# Mutating a minibinder against an Asgard thymidylate synthase

The target was thymidylate synthase from the Asgard group.

Target sequence: MPTYLRAKTPLDGWTRIVRKIMETGMIRVDERYSETRWHENVIIHIIDPYTDRVSDKYPFSEQVLRDKYATQLLNPDRMDFDYTYGERLNNWGEEGINQIEFVISKLKESPHSRRVVATTWDPRKDIIVDEVPCLNHFVFMVCEGKLDISVMIRSNDMYGAWPANVYALGELLTYISEKTGIEPGTITTHSVNAHIYKHDYEKATEI

Starting minibinder sequence: SDSSDSSMSEDELKAKLAKLYDKLKSKKSKKVQGMTFDQFFQLYQIQKDQFSGSPEQIAAYIARDE

In silico complex, binder last:
Amino acid sequence: MPTYLRAKTPLDGWTRIVRKIMETGMIRVDERYSETRWHENVIIHIIDPYTDRVSDKYPFSEQVLRDKYATQLLNPDRMDFDYTYGERLNNWGEEGINQIEFVISKLKESPHSRRVVATTWDPRKDIIVDEVPCLNHFVFMVCEGKLDISVMIRSNDMYGAWPANVYALGELLTYISEKTGIEPGTITTHSVNAHIYKHDYEKATEI
Amino acid sequence: SDSSDSSMSEDELKAKLAKLYDKLKSKKSKKVQGMTFDQFFQLYQIQKDQFSGSPEQIAAYIARDE
């Protein structure tokens, strides 16, 4: 059954989903791969993504996320990796397609467009390799004068990665809001496979 | 990426990362000197979500000074 949480802040959403997965998550056991507790189709709608962004129970401080993670969705440099989120969003392929610039231009031209989307999924590469992006599809909409983002995430480590992902999404939303003049609104994440790894179970129960 | 799509088991990955961590600590990397292995492993998982690369490439990125 899908899970929907209307969360005031990222901390509120994180605390509630981690507890729910630990209490009611299904157990996936794989003798070769990690055991997880998980729920499918977790939707978290964050009303204020800029208040209480990182819990003091999270393994890393907000400063670490700001310094190492926050701008990754905006960095067009692939470096020596096979892909990065920033490259796919801002500098796709040999053509250098900038989807974030398209998003900005489209919002300026037609703020109520239903076509404001960006994707990290590359069907030519990703169906033939093992390592593929988890944050896949980004949709931007103006609701009640504010810019909202909805993100489909095929696979999400809700204890370890979701707070970092939401932090980076908040910085992406801020960037687009500054370029368009539209006040930032809500963040909604749809994690299709929302899981917690066994090596985090003890810490996850202590939050 | 996540570990459920990987051909490498979690035990195999942790063993490999422990060797990389020990090697980086022996080289006196400033960034890794201040980390426990648990912190290093968690940062690896966060960065792997952002990049497609080998454990060696991601570990080197973590150890990089800015």
């Amino acid at each position: 059954m899908p899970t929907y949480l209307r969360a005031k802040t990222p901390l509120d959403g994180w605390t509630r989903i981690v507890r729910k997965i630990m209490e009611t998550g299904m157990i996936r056991v794989d003798e070769r791969y990690s055991e997880t507790r998980w729920h499918e189709n977790v939707i978290i709608h964050i009303i204020d993504p800029y208040t209480d962004r990182v819990s003091d129970k999270y393994p890393f401080s907000e400063q670490v996320l700001r310094d190492k993670y926050a701008t990754q969705l905006l960095n067009p440099d692939r470096m020596d990796f096979d892909y990065t989120y920033g490259e796919r969003l801002n500098n796709w392929g040999e053509e250098g397609i900038n989807q974030i610039e398209f998003v900005i231009s489209k919002l300026k031209e037609s703020p109520h467009s239903r076509r404001v989307v960006a994707t990290t999924w590359d069907p030519r590469k990703d169906i033939i390799v093992d390592e593929v992006p988890c944050l896949n599809h980004f949709v931007f909409m103006v609701c009640e004068g504010k810019l909202d983002i909805s993100v489909m995430i095929r696979s999400n480590d809700m204890y370890g990665a979701w707070p970092a992902n939401v932090y980076a999404l908040g910085e992406l939303l801020t960037y687009i809001s500054e370029k368009t003049g539209i006040e930032p609104g809500t963040i909604t994440t749809h994690s299709v496979n929302a899981h917690i790894y066994k090596h985090d179970y003890e810490k996850a129960t202590e939050i | 990426s996540d570990s459920s799509d990987s051909s490498m088991s979690e035990d195999e990955l942790k063993a490999k990362l422990a060797k990389l961590y020990d090697k980086l600590k022996s080289k006196k990397s400033k960034k890794v000197q201040g980390m426990t292995f648990d912190q290093f492993f968690q940062l690896y998982q966060i960065q792997k979500d952002q990049f497609s690369g080998s454990p060696e490439q991601i570990a080197a990125y973590i150890a990089r000074d800015e």

Every structure and binding outcome described here was predicted by computation, and none was measured.

## Mutant 1: L43M

The L43M variant showed better predicted binding than the starting design, which could not be placed on the target with any confidence. With methionine at this position in helix 3, the binder took up a pose with M43 against target F60. A flexible thioether may fit that aromatic ring better than a branched leucine, although there were no reliable earlier contacts to compare. This mutant became the reference.

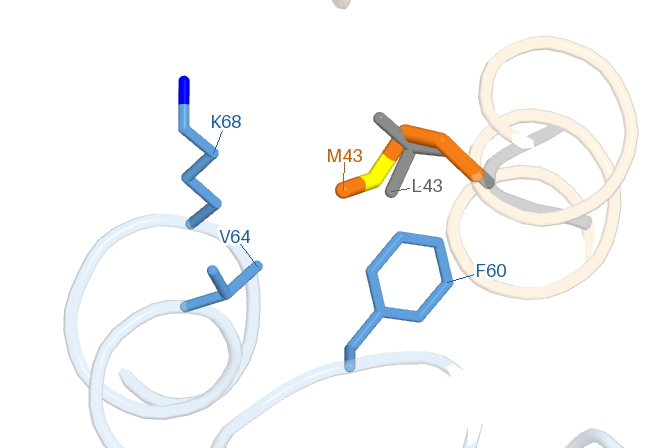
L43M beside target F60, V64 and K68, with the old side chain in gray, the new one in orange and the target's residues in blue. These views use one predicted model apiece and draw its polar contacts as dashes; only those that persist from model to model count as bonds in the text.

## Mutant 2: F51L, Y61F

When F51L and Y61F were made together, predicted binding improved. In the loop after helix 3, the smaller L51 still touched target Q72, F81 and T84 but no longer reached M79. In helix 4, F61 stayed against target M79 and F81, giving up the tyrosine's hydrogen bond to Q72.

Elsewhere, binder I46 gained contact with target A161, and binder D49 lost its hydrogen bond to target N165, suggesting that helix 3 had settled differently. This comparison alone could not divide the credit, and both mutations passed into the new reference.

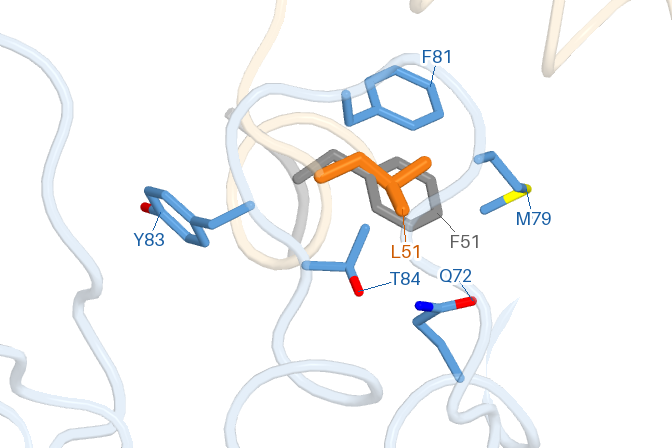
F51L among target Q72, M79, F81, Y83 and T84.

## Mutant 3: S1D, S3E, S9T, R64K

For S1D, S3E, S9T and R64K, the predicted outcome was essentially no change in affinity. All lay in loops near the binder's ends. D1 traded a backbone hydrogen bond to target H195 for a hydrogen bond to S155, and E3 grazed target Y33 and E131. T9 had no steady partner, while K64 moved its faint contact from target M79 and D80 to K68. Binder E66 also approached the like charge of target D67. These contacts were probably too peripheral to matter much, and the reference was kept.

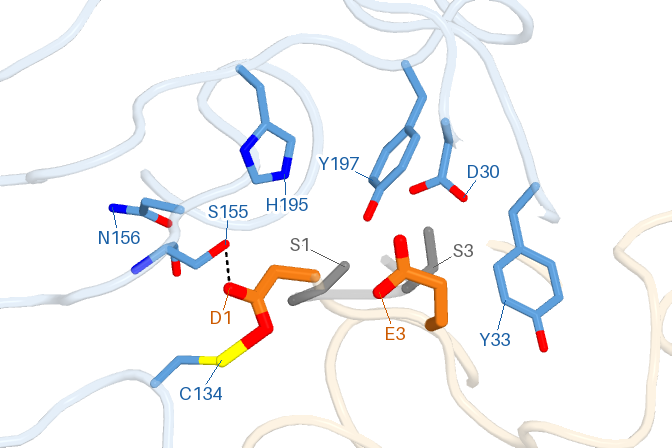
S1D and S3E with target residues including Y33, S155, H195 and Y197.

## Mutant 4: Q50M

The Q50M variant showed poorer predicted binding. In helix 3, Q50 had lain among target Y69, Q72 and Y85, with its amide hydrogen-bonded to the Y69 backbone. Methionine kept those neighbours and the main-chain bond to target Y85, and even reached L73, but could not replace the amide's bond.

Target Q72 also changed partners, gaining binder Q47 and F61 and losing L51. Either loss may have outweighed the added hydrophobic contact. The reference stayed as it was.

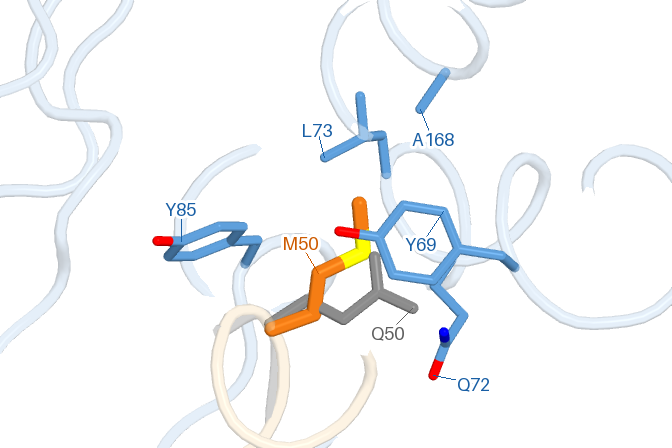
Q50M among target Y69, Q72, L73, Y85 and A168.

## Mutant 5: Q57K

With Q57K, predicted binding held. The lysine in helix 4 preserved the glutamine's hydrogen bond to the backbone of target D80 and its contact with F81, and also leaned against D80. No salt bridge appeared, which may be why the added charge brought no benefit. The mutation was not carried forward.

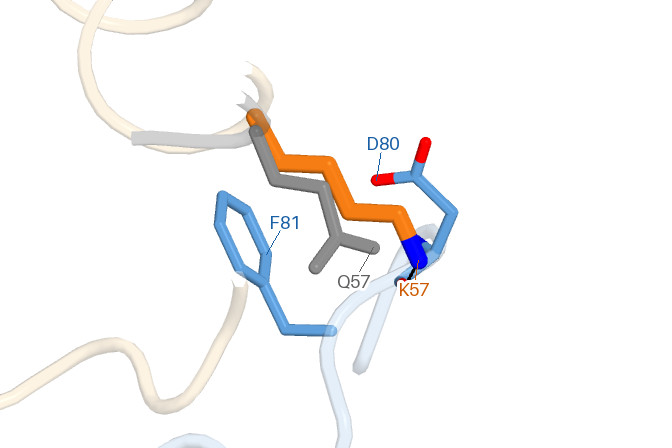
Q57K beside target D80 and F81.

## Mutant 6: S1H, S9D, Q50Y, Q57R

For S1H, S9D, Q50Y and Q57R, the prediction was a large loss of affinity. Y50 extended to target L73 and A168 and hydrogen-bonded to N165, but lost the bond to the Y69 backbone. Binder I46 came away from target A161 and A164, and binder Q47 shifted from the target's K68 backbone to Y69 and Q72. The bulky ring may have displaced helix 3.

However, R57 also lost the hydrogen bond to target D80, so the tyrosine could not be singled out. H1 added contacts with target S155 and Y197, and D9 only brushed target R32. The reference was retained.

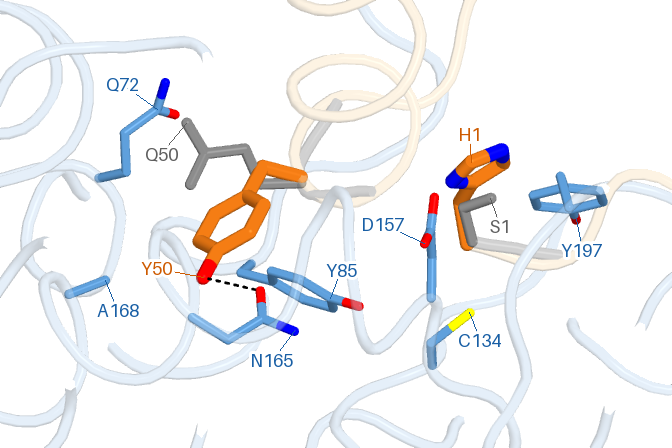
Q50Y and S1H with target residues including Q72, Y85, N165, A168 and Y197.

## Mutant 7: D2R, D5S, M8V, M43V

The variant carrying D2R, D5S, M8V and M43V showed much poorer predicted binding. Reversing the charge at binder position 2 removed a salt bridge to target R154 and contact with S155. Positions 5 and 8, in the same tail, lost their already faint contacts. V43 still met target F60, while binder L51 lost target Q72. The broken salt bridge was a plausible cause, but the shorter, β-branched valine may also have suited helix 3 poorly. None of these mutations was kept.

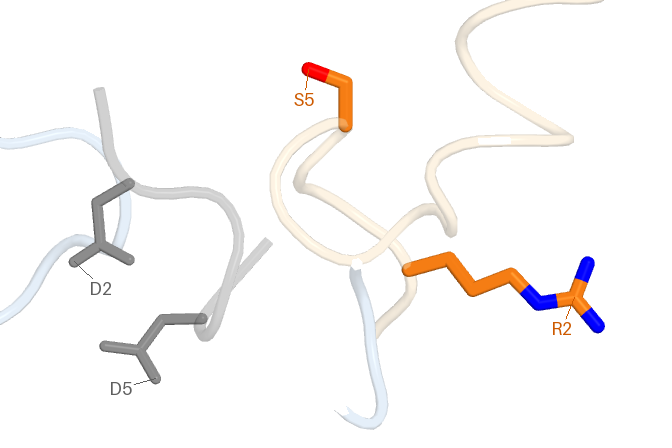
D2R and D5S, with the old binder laid onto the new pose and no target residue close enough to draw.

## Mutant 8: L51F

With the reversion L51F, predicted binding worsened. Phenylalanine regained target M79, and the hydrogen bond from binder D49 to target N165 returned, but binder I46 lost target A161. New contacts from binder S1 to target E131 and from binder F61 to target Q72 did not compensate.

This isolated position 51: with F61 present, leucine was preferred, perhaps because its smaller size let I46 sit closer to the target. The reference kept L51.

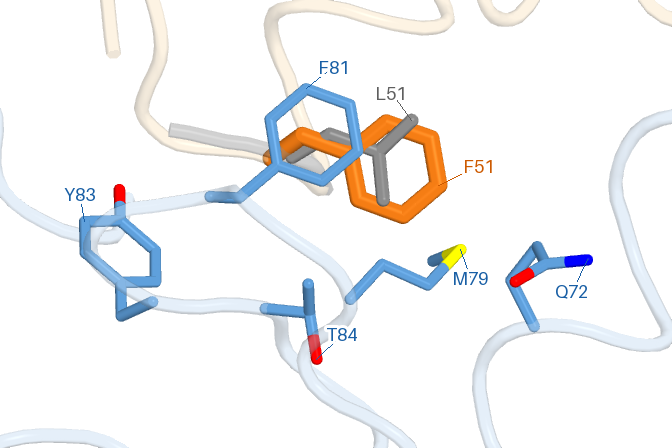
L51F among target Q72, M79, F81, Y83 and T84.

## Mutant 9: D5N, Q50T

For D5N with Q50T, the predicted outcome was a loss of affinity. N5 remained at the margin of the interface. T50 stayed among target Y69, Q72 and Y85, but its side chain hydrogen-bonded to Q72 in place of the Y69 backbone. Binder I46 and Q47 picked up contacts with target Y69, while binder L51 again lost target Q72. Threonine, short and poorly suited to helices, was the likelier cause, though it was not tested alone. The reference stood.

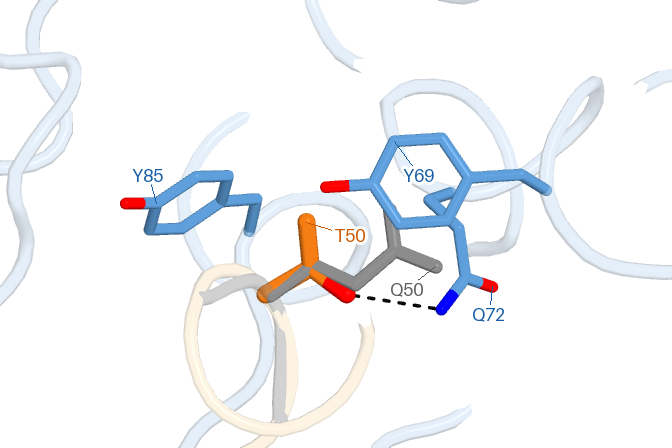
Q50T beside target Y69, Q72 and Y85.

## Mutant 10: S1E, D49T, L51Y, Q57H

When S1E, D49T, L51Y and Q57H were combined, predicted binding worsened sharply. The binder could no longer be placed reliably, leaving no new contacts to interpret. Given the result with phenylalanine, tyrosine at position 51 may have been too large for the space beside target Q72, F81 and T84. The other mutations all replaced residues that had hydrogen-bonded to the target and could also have contributed. The reference was unchanged.

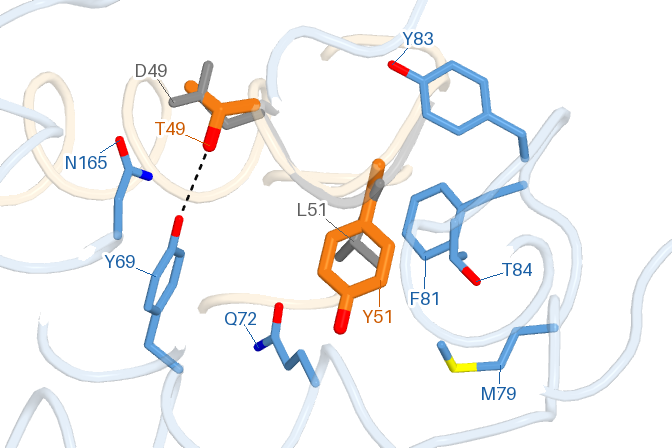
L51Y and D49T with target residues including Y69, Q72, F81, T84 and N165.

## Mutant 11: D49E

The D49E variant showed about the same predicted binding. This helix 3 residue bonded to target Y85 through its backbone, which glutamate could do equally well. The longer side chain also reached target A161, without evident gain, and D49 remained in the reference.

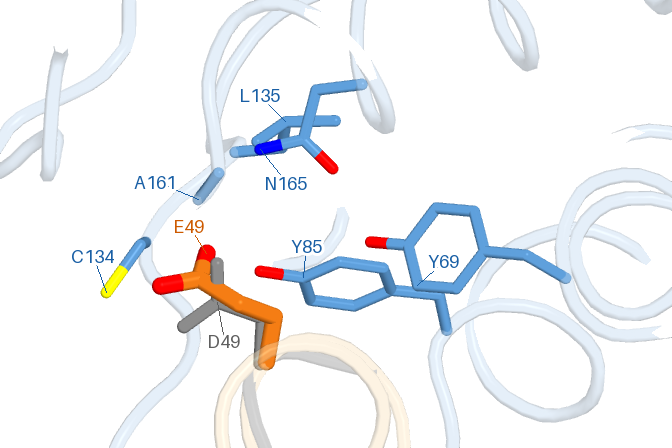
D49E with target residues including Y85, A161 and N165.

## Mutant 12: S9T, K31S, Q42L, Q50M

With S9T, K31S, Q42L and Q50M together, predicted binding improved. In helix 2, K31 had sat near the like charge of target K68, and serine replaced that repulsion with a hydrogen bond. In helix 3, L42 kept the glutamine's contacts with target P59 and F60 and added Y58 and G160, a largely nonpolar patch suited to leucine. T9 merely skimmed target R32.

M50 made the same contacts as in mutant 4, where it had been unfavorable alone. This time binder L51 held on to target Q72, the backbone of binder I46 bonded to target Y69, and binder D5 formed a salt bridge with target R154, although I46 left target F60. K31S and Q42L may have outweighed the methionine's cost or helped accommodate it, but neither was isolated. All four mutations entered the new reference.

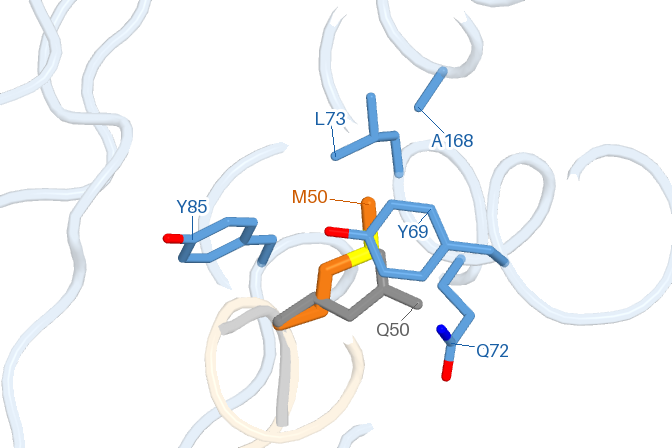
Q50M surrounded by target Y69, Q72, L73, Y85 and A168.

## Mutant 13: S4R, R64K

For S4R with R64K, the prediction was no appreciable change in affinity. Binder position 4 exchanged glancing contacts with target D30 and R32 for one with E131, and the K64 backbone hydrogen-bonded to target K68. Binder D5 lost its salt bridge to target R154, perhaps at little cost because binder D2 still provided one. Neither mutation was adopted.

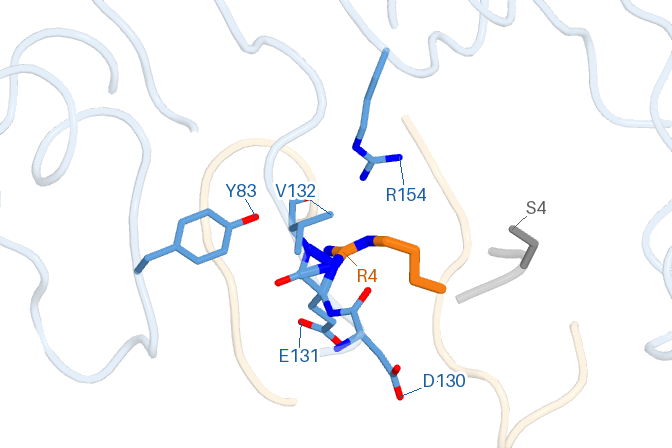
S4R near target Y83, D130, E131, V132 and R154, with the old binder laid onto the new pose.

## Mutant 14: S3I

The S3I variant showed essentially unchanged predicted binding. Serine had hydrogen-bonded to target Y197, whereas isoleucine rested against both Y33 and Y197. The tail rearranged around it: binder S1 left target H195 for Y83, E131 and V132, and binder D2 released target R154 and S155, while D5 kept its salt bridge. The tail seemed to have several comparable arrangements, and the reference was kept.

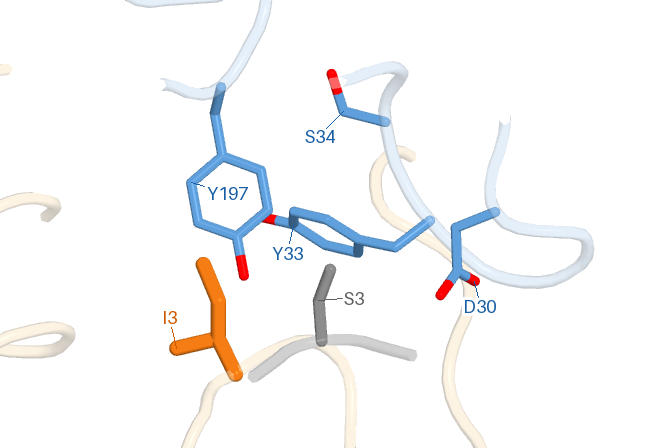
S3I beside target D30, Y33, S34 and Y197.

## Mutant 15: S4R, Q57K

When S4R was paired with Q57K, predicted binding held. R4 now hydrogen-bonded to target S34, and K57 kept the bond to the target's D80 backbone while lying against D80 instead of F81. Binder S6 gained target D130, but other tail contacts went, including the salt bridge from binder D5 to target R154. Gains and losses apparently balanced, and the reference stayed.

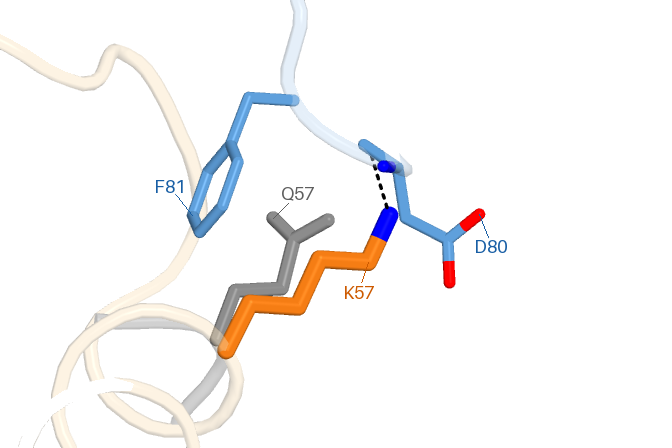
Q57K next to target D80 and F81.

## Mutant 16: D2Y, S3N, S52W, Q57K

For D2Y, S3N, S52W and Q57K, the predicted outcome was a loss of affinity. Y2 and N3 made no lasting contacts, binder S1 left target H195, and target R154 lost its salt bridges to both binder positions 2 and 5. In the loop after helix 3, W52 preserved the main-chain bonds to target D82 and Y83 and additionally touched E131. K57 behaved as in mutant 15. Release of the tail's tip was the simplest explanation, although a cost from tryptophan could not be excluded. These mutations were dropped.

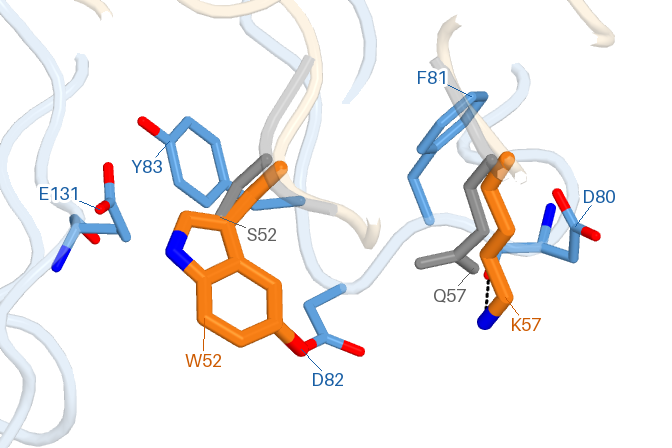
S52W and Q57K with target D80, F81, D82, Y83 and E131.

## The final design

The best design was mutant 12, which carried S9T, K31S, Q42L, L43M, Q50M, F51L and Y61F. It had a confidently modelled interface and was predicted to bind far better than the start.

Final sequence: SDSSDSSMTEDELKAKLAKLYDKLKSKKSKSVQGMTFDQFFLMYQIQKDMLSGSPEQIAAFIARDE

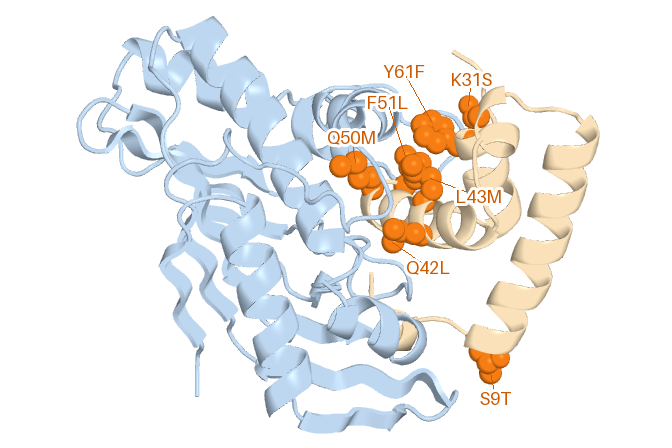
The final complex, with the target in pale blue, the binder in pale orange and the side chains that differ from the start as orange spheres.

## What this target wants from a binder

The predictions favored an interface carried by binder helix 3, the following loop and helix 4. Its hydrophobic side chains were mostly of moderate size: L42 and M43 around target F60, I46 against target Y69, A161 and A164, and L51 beside the aromatic F61 at target Q72 and F81. Main-chain hydrogen bonds joined binder positions 49, 50 and 52 to target D82, Y83 and Y85.

Binder position 50 was best served by a long, unbranched side chain, with methionine succeeding only alongside other mutations. At the edges, the favored design had a small polar residue at 31 facing target K68, a hydrogen-bond donor at 57 for the target's D80 backbone, and acidic residues at 2 and 5 for target R154.

The predictions argued against phenylalanine at binder position 51 and, less directly, against tyrosine there, tyrosine or threonine at 50, and leaving target R154 without an acidic partner. Other changes near the binder's ends were often tolerated, and extra contacts alone were a poor guide to predicted affinity.